# A nanobody against a GreA/GreB domain protein

Our starting design was a nanobody modelled against a GreA/GreB transcription elongation factor C-terminal domain-containing protein from Micrococcales. All structures and effects here came from computation, with no experimental measurement.

Target: MEDVVEKIWMTPTALQRLQEELAELTRGGAQSSARARELRGLIEHAEVAAKPDDGRVEPGMQVSVRFESTGREATFLLGSRALAGLDPTVEVDVYSADSPLGRALVGSTVGSTVTFTPPAGQQRVSVLAAVPFA

Starting nanobody: QVQLQESGGGLVQAGGSLRLSCAASGRTDSIHAMGWFRQAPGTEREFVAAINKIGGGTYYADSVKGRFTISIDKAKNTVYLQMNSLKPEDTAVYYCAAASGGRYARGELYWGQGTQVTVSS

Modelled complex:
Amino acid sequence: MEDVVEKIWMTPTALQRLQEELAELTRGGAQSSARARELRGLIEHAEVAAKPDDGRVEPGMQVSVRFESTGREATFLLGSRALAGLDPTVEVDVYSADSPLGRALVGSTVGSTVTFTPPAGQQRVSVLAAVPFA
Amino acid sequence: QVQLQESGGGLVQAGGSLRLSCAASGRTDSIHAMGWFRQAPGTEREFVAAINKIGGGTYYADSVKGRFTISIDKAKNTVYLQMNSLKPEDTAVYYCAAASGGRYARGELYWGQGTQVTVSS
């Protein structure tokens, strides 16, 4: 079975900004720089399509949760803060999919409760909504 | 802002049916999903059912699958919960919820005030 190449979700505007940065580096003779290699990797694996509207949490979804210990609710885009920062239309908070909370959330569905363990101890988090960010 | 108003709760005998409604008003164009949660005394609020407004996908808690049906009238911005084969353990305050999101919109979660459902044996 062949491995699936991991895609990196980002907005179309973020992708355009990466492409513009790579073009600038190339014109300036920095096409072999570490940054240019990083940009080519990001662009090659970019996914800009909206995620399926199926209630499953993945990067590219706006997620609403309730932290059960405190009752606090939060709504955020699950994704890369750096990539979302390239797009000024992203006004919602952005949480990293690689954080302890993000890793617990990826693959969960609306209506489920997940756990993760920050330094203060295990937390229960209920998924109240997950919608494609578009 | 979005405002949610539930209706349709009441007292019903075990085995009976009720239909809950939740009308959304205000800035409803940003709503992407609506759903129902419930809370019985001494318990935490638990998920019941949700429907994605755009794609129409539906999701149910295992405890209600096959008995409850969620639907939406997009023109009225109203979600319904048809509850059949009711059991005493379905007794709770039922809360409507709506999630907003998308570009140029702050993501928010809105709640109604709740409607009581009581199922007697």
């Amino acid at each position: 079975m062949e491995d699936v190449v991991e895609k990196i979700w980002m907005t179309p505007t973020a992708l355009q900004r990466l492409q513009e940065e790579l073009a600038e580096l190339t014109r300036g003779g920095a096409q072999s720089s570490a940054r240019a290699r990083e940009l080519r990797g990001l662009i090659e694996h970019a996914e800009v399509a909206a995620k399926p509207d199926d209630g499953r949490v993945e990067p590219g979804m706006q997620v609403s949760v309730r932290f059960e210990s405190t009752g606090r609710e939060a709504t955020f885009l699950l994704g890369s803060r750096a990539l979302a920062g390239l797009d000024p239309t992203v006004e919602v908070d952005v949480y990293s999919a690689d954080s302890p909370l993000g890793r617990a959330l990826v693959g969960s569905t609306v209506g489920s409760t997940v756990t993760f363990t920050p330094p203060a101890g295990q937390q229960r988090v209920s998924v109240l909504a997950a919608v494609p960010f578009a | 802002q979005v405002q949610l108003q539930e209706s349709g709760g009441g007292l019903v005998q075990a085995g009976g049916s009720l239909r809950l409604s939740c009308a959304a008003s205000g800035r409803t164009d940003s709503i992407h999903a609506m759903g129902w949660f419930r809370q019985a005394p001494g318990t935490e609020r638990e998920f019941v059912a949700a429907i994605n407004k755009i794609g129409g996908g539906t999701y149910y808690a295992d405890s209600v699958k096959g008995r409850f049906t969620i639907s939406i009238d997009k023109a009225k911005n109203t979600v319904y919960l048809q509850m059949n084969s009711l059991k005493p353990e379905d007794t709770a305050v039922y809360y409507c919820a709506a999630a907003s999101g998308g570009r140029y919109a702050r993501g928010e979660l809105y709640w109604g005030q709740g409607t009581q459902v009581t199922v007697s044996s």

Numbering runs sequentially along each chain. The binder's CDR2 met a target loop around Asp53, and CDR3 reached from the target's Glu73 to its C-terminus. The binder's framework joined in: Phe37 rested on target Leu128, Phe47 on Val110 and Gly111, and Glu44 paired with Arg124.

## 1. Candidate p.Asn52Arg

We began with p.Asn52Arg in CDR2, and predicted affinity diminished sharply versus the starting design. The asparagine had hydrogen-bonded to target Asp53. Arginine could in principle pair with that acid, but no reliable pose emerged, perhaps because it was too long.

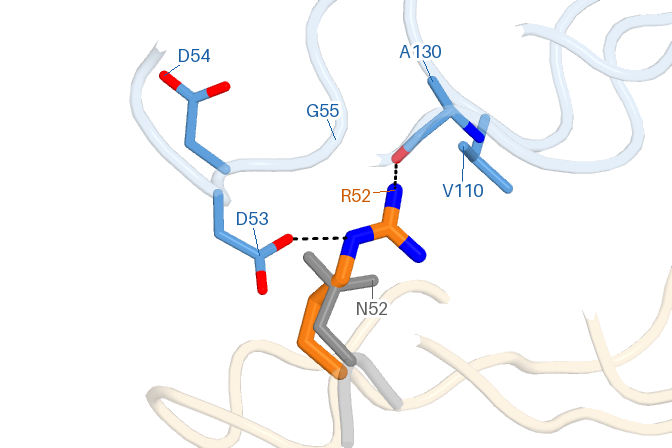
Binder p.Asn52Arg near target Asp53 and Asp54, with the old side chain gray, the new one orange and target residues blue. Each close-up shows one of several predicted models, with close polar atoms joined by dashes; the description keeps to bonds found in a majority of the models.

## 2. Candidate p.Arg103Ile

The modelled affinity conferred by p.Arg103Ile trailed far behind the starting design's. This CDR3 arginine had formed a salt bridge with target Asp87, hydrogen-bonded to Thr89 and lain against Phe133 and Ala134. Isoleucine offers neither charge nor side-chain hydrogen bonds, and the binder could not be placed with confidence.

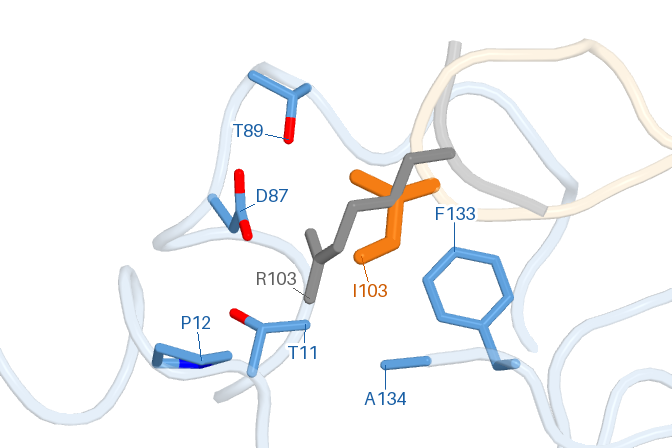
Binder p.Arg103Ile with target Asp87, Thr89 and Phe133.

## 3. Candidate p.Asn52Leu

Once p.Asn52Leu was introduced, the predicted interaction weakened greatly. Leucine lay against target Asp53 and Asp54 without asparagine's hydrogen bond, and binder Tyr59 lost its bond to the Asp53 backbone. A greasy side chain apparently suited this acidic loop poorly.

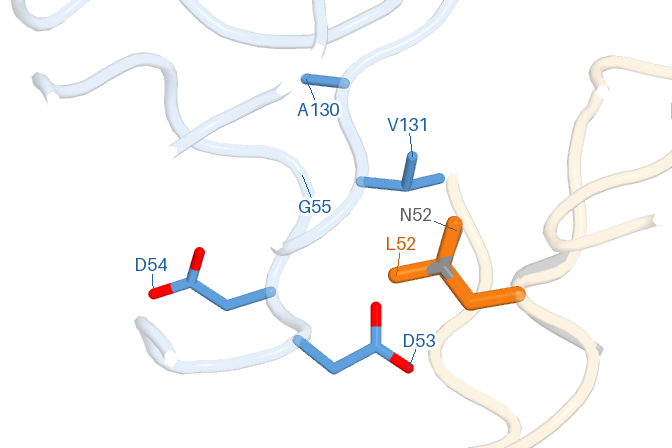
Binder p.Asn52Leu beside target Asp53 and Asp54.

## 4. Candidate p.Tyr59Asp/p.Gly101Val

With p.Tyr59Asp/p.Gly101Val, binding was expected to decrease steeply, and no trustworthy pose was found. Binder Tyr59 had hydrogen-bonded to the backbone of target Asp53 and Gly55, while Gly101 in CDR3 only grazed Gln62. Another acid beside that loop may have been repelled, or valine may have strained CDR3.

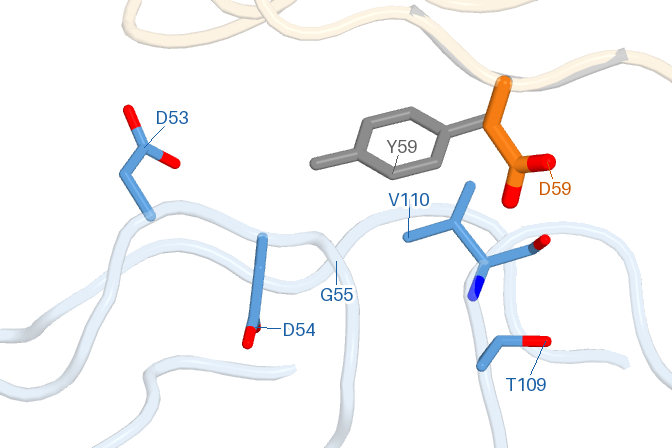
Binder p.Tyr59Asp, laid onto the earlier pose, near target Asp53, Asp54 and Gly55.

## 5. Candidate p.Tyr59Thr/p.Ser100Gly/p.Gly102Pro

For p.Tyr59Thr/p.Ser100Gly/p.Gly102Pro, predicted affinity diminished. Threonine gave up tyrosine's hydrogen bonds and scarcely reached target Asp54 and Val110. In CDR3, Gly100 kept the backbone bond to target Gln62, and Pro102 settled on Phe133 while binder Arg103 lost its packing there. The loss could not be assigned to any one mutation.

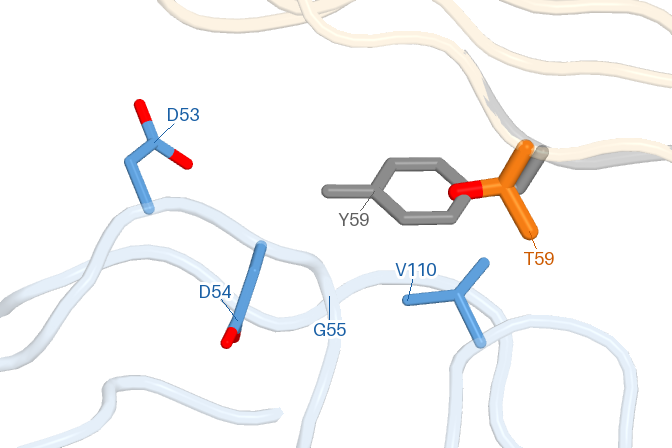
Binder p.Tyr59Thr near target Asp54 and Val110.

## 6. Candidate p.Leu109Phe

The computed affinity conferred by p.Leu109Phe exceeded the starting design's. Leucine, late in CDR3, had touched target Glu73 and Leu128, whereas phenylalanine lay across Ser64, Leu128 and Ala129. The broad ring probably covered this largely nonpolar strand surface better, and we carried it forward.

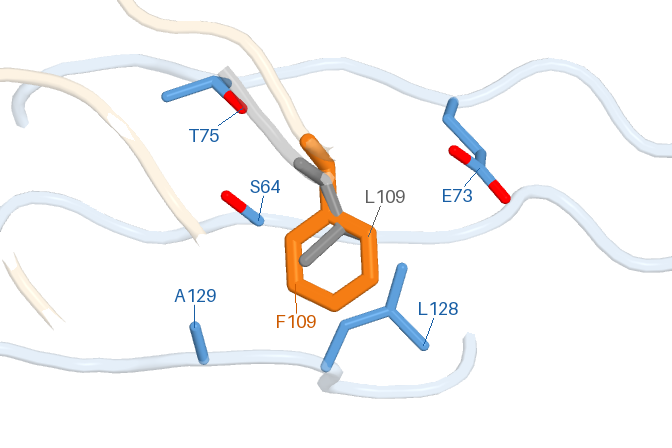
Binder p.Leu109Phe with target Ser64, Glu73, Leu128 and Ala129.

## 7. Candidate p.Arg103Asp

Once p.Arg103Asp was introduced, the modelled interaction became far weaker than in the best design so far, with no dependable pose. Reversing the charge removed the salt bridge partner of target Asp87 and plausibly added repulsion.

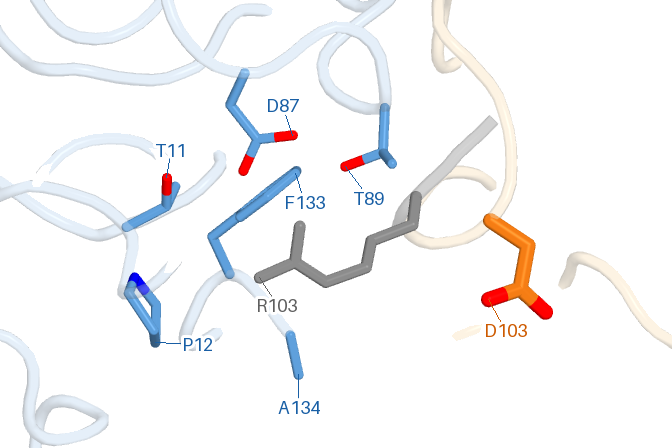
Binder p.Arg103Asp, laid onto the earlier pose, near target Asp87 and Thr89.

## 8. Candidate p.Asn52Leu

When p.Asn52Leu was considered alongside Phe109, binding was again expected to decrease sharply. Leucine touched target Asp53 but could not hydrogen-bond to it, and binder Tyr59 traded its Asp53 bond for one to the Asp54 backbone.

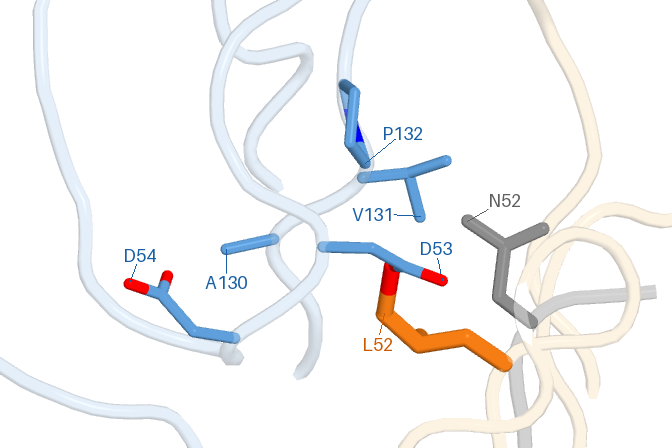
Binder p.Asn52Leu near target Asp53 and Asp54.

## 9. Candidate p.Arg103Ala

For p.Arg103Ala, predicted affinity diminished greatly. Alanine merely brushed target Thr89 and Phe133, and the salt bridge to Asp87 was gone. With isoleucine and aspartate, this suggested that the pose depended on arginine's reach and charge.

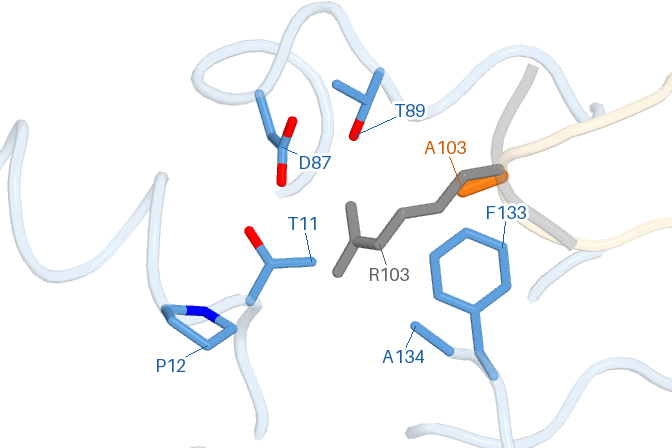
Binder p.Arg103Ala with target Asp87, Thr89 and Phe133.

## 10. Candidate p.His32Phe/p.Ala105Lys/p.Phe109Leu

The modelled affinity conferred by p.His32Phe/p.Ala105Lys/p.Phe109Leu trailed that of the best design so far. In CDR1, Phe32 added target Gln62 and Thr75 to histidine's Val131 contact. But Lys105 lost alanine's backbone bond with target Val92, and Leu109 retreated to Glu73. Giving up the ring at 109 probably contributed, given candidate 6.

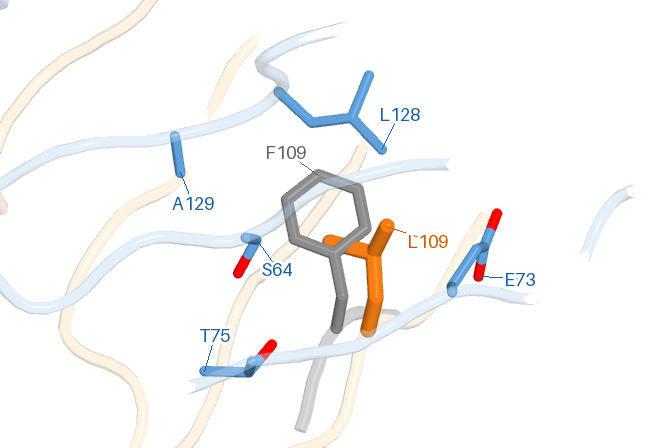
Binder p.Phe109Leu with target Ser64, Glu73, Leu128 and Ala129.

## 11. Candidate p.Asn52Ser/p.Gly107Leu

Once p.Asn52Ser/p.Gly107Leu was introduced, the predicted interaction strengthened. Serine preserved the hydrogen bond to target Asp53. Glycine in CDR3 had hardly met the target, but Leu107 nestled against Gln62, Val63, Thr75 and Val131 and made a backbone bond to Gln62.

The pose shifted, and binder His32 gained a bond to target Asp53 as Tyr59 lost one. Leucine's new packing seemed the likelier benefit, although it was not tested alone. Both mutations went forward.

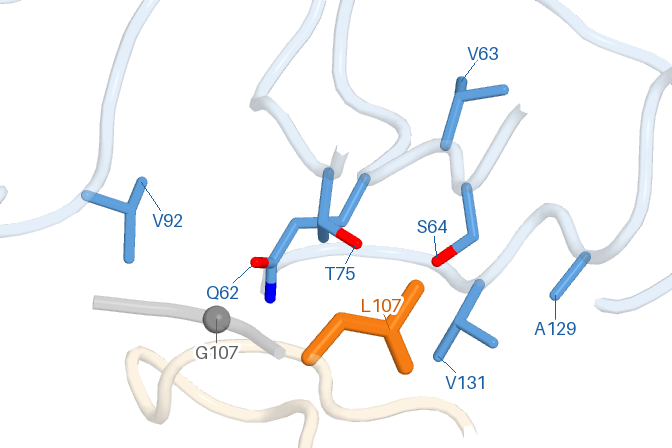
Binder p.Gly107Leu among target Gln62, Val63, Thr75 and Val131.

## 12. Candidate p.Ser52Asn/p.Gly55Arg/p.Tyr59Leu

With p.Ser52Asn/p.Gly55Arg/p.Tyr59Leu, binding was expected to increase over the best design so far. The restored Asn52 kept the bond to target Asp53, and binder Arg55 leaned on that aspartate, where its positive charge may have helped. Leu59 exchanged tyrosine's contacts with the acidic loop for nonpolar packing on target Val110. All three went forward, their separate shares unknown.

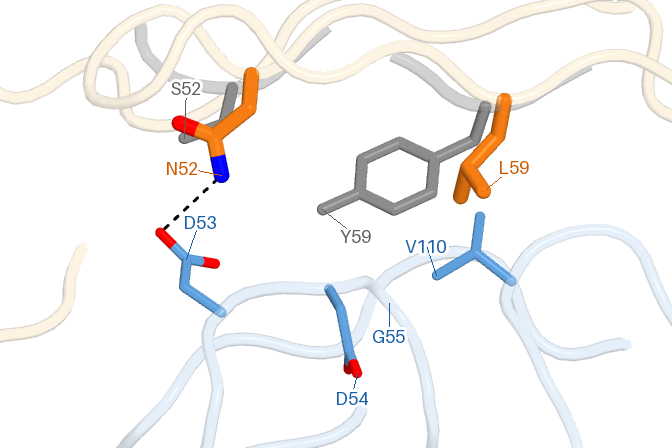
Binder p.Tyr59Leu and p.Ser52Asn with target Asp53, Asp54 and Val110.

## 13. Candidate p.Asn52Thr/p.Leu59Trp

For p.Asn52Thr/p.Leu59Trp, computed affinity diminished. Threonine, though small and polar, made no hydrogen bond to target Asp53. Tryptophan left Val110 for target Asp54 and Gly55, bonding to the Asp54 backbone. Binder His32 and Arg55 also stopped packing on Asp53, so the hold on that residue seemed looser.

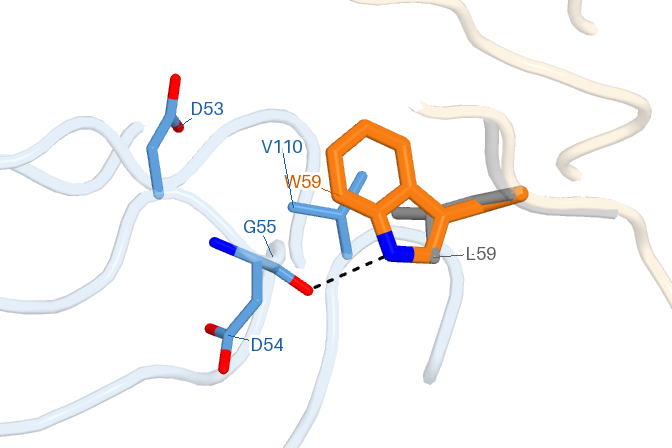
Binder p.Leu59Trp with target Asp54, Gly55 and Val110.

## 14. Candidate p.Asn52Arg/p.Ala105Ser/p.Arg106Leu

The predicted affinity conferred by p.Asn52Arg/p.Ala105Ser/p.Arg106Leu trailed that of the best design so far. In CDR3, Ser105 kept the backbone bond to target Gln62, and Leu106 stayed on Val92. Arg52 bonded to the Asp53 backbone, while binder His32 and Arg55 lost their packing on that residue. Crowding would fit candidate 1, although arginine was not isolated here.

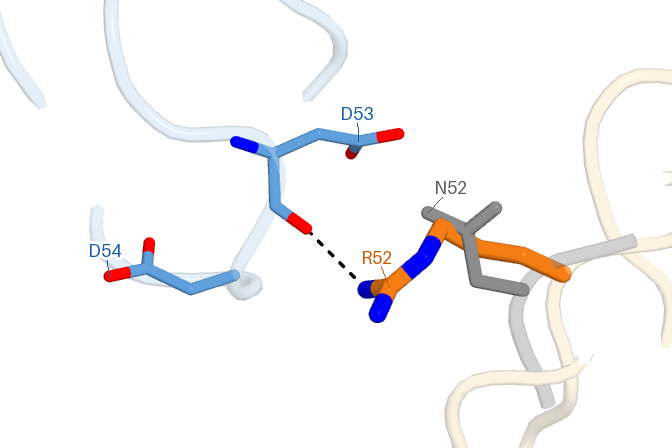
Binder p.Asn52Arg beside target Asp53 and Asp54.

## 15. Candidate p.Tyr104Gly/p.Arg106Asp

Once p.Tyr104Gly/p.Arg106Asp was introduced, the modelled interaction weakened. Binder Tyr104 had covered target Phe133 and Ala134, with a backbone bond to Phe133, but glycine only skimmed Glu91 and Val92. Asp106 lost arginine's Val92 contact and found no stable partner. The pose moved and binder His32 lost its contacts, suggesting that one or both original side chains had steadied the interface.

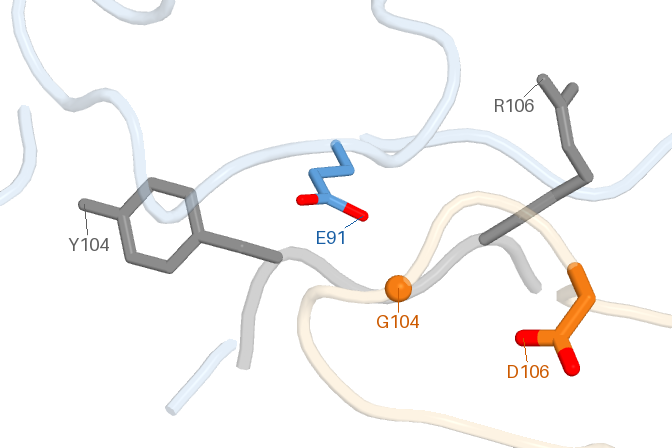
Binder p.Tyr104Gly/p.Arg106Asp near target Glu91, with the old binder laid onto the new pose.

## What the predictions favored

The best design overall was candidate 12, carrying p.Gly55Arg/p.Tyr59Leu/p.Gly107Leu/p.Leu109Phe relative to the start. Its interface was modelled confidently, and its predicted binding was far stronger than the starting design's.

Final nanobody: QVQLQESGGGLVQAGGSLRLSCAASGRTDSIHAMGWFRQAPGTEREFVAAINKIRGGTLYADSVKGRFTISIDKAKNTVYLQMNSLKPEDTAVYYCAAASGGRYARLEFYWGQGTQVTVSS

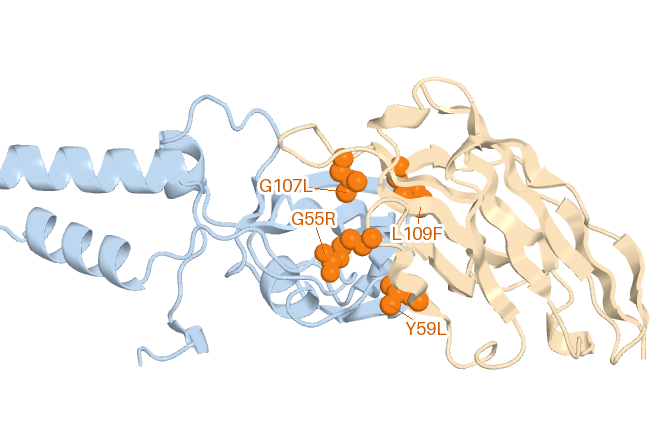
The final complex, with the target pale blue, the binder pale orange and side chains differing from the start as orange spheres.

On the target's strands, the predictions favored substantial nonpolar side chains: binder Phe109 over Leu128 and Ala129 and, less directly tested, Leu107 between Gln62 and Val131. Around target Asp53, they favored a compact hydrogen-bonding residue at binder position 52, asparagine or serine. His32 and Arg55 accompanied it in the final design, with Leu59 on target Val110.

The predictions also favored keeping binder Tyr104 and Arg106 together, on target Phe133 and Val92 respectively, and keeping Arg103. That arginine was tested only before the pose shifted, and it ended with a backbone bond to Phe133 and no Asp87 salt bridge. The mutations to avoid, by these predictions, were leucine or arginine at 52 and any of the tested replacements at 103. Every candidate that added an aspartate against this acidic target also fell behind.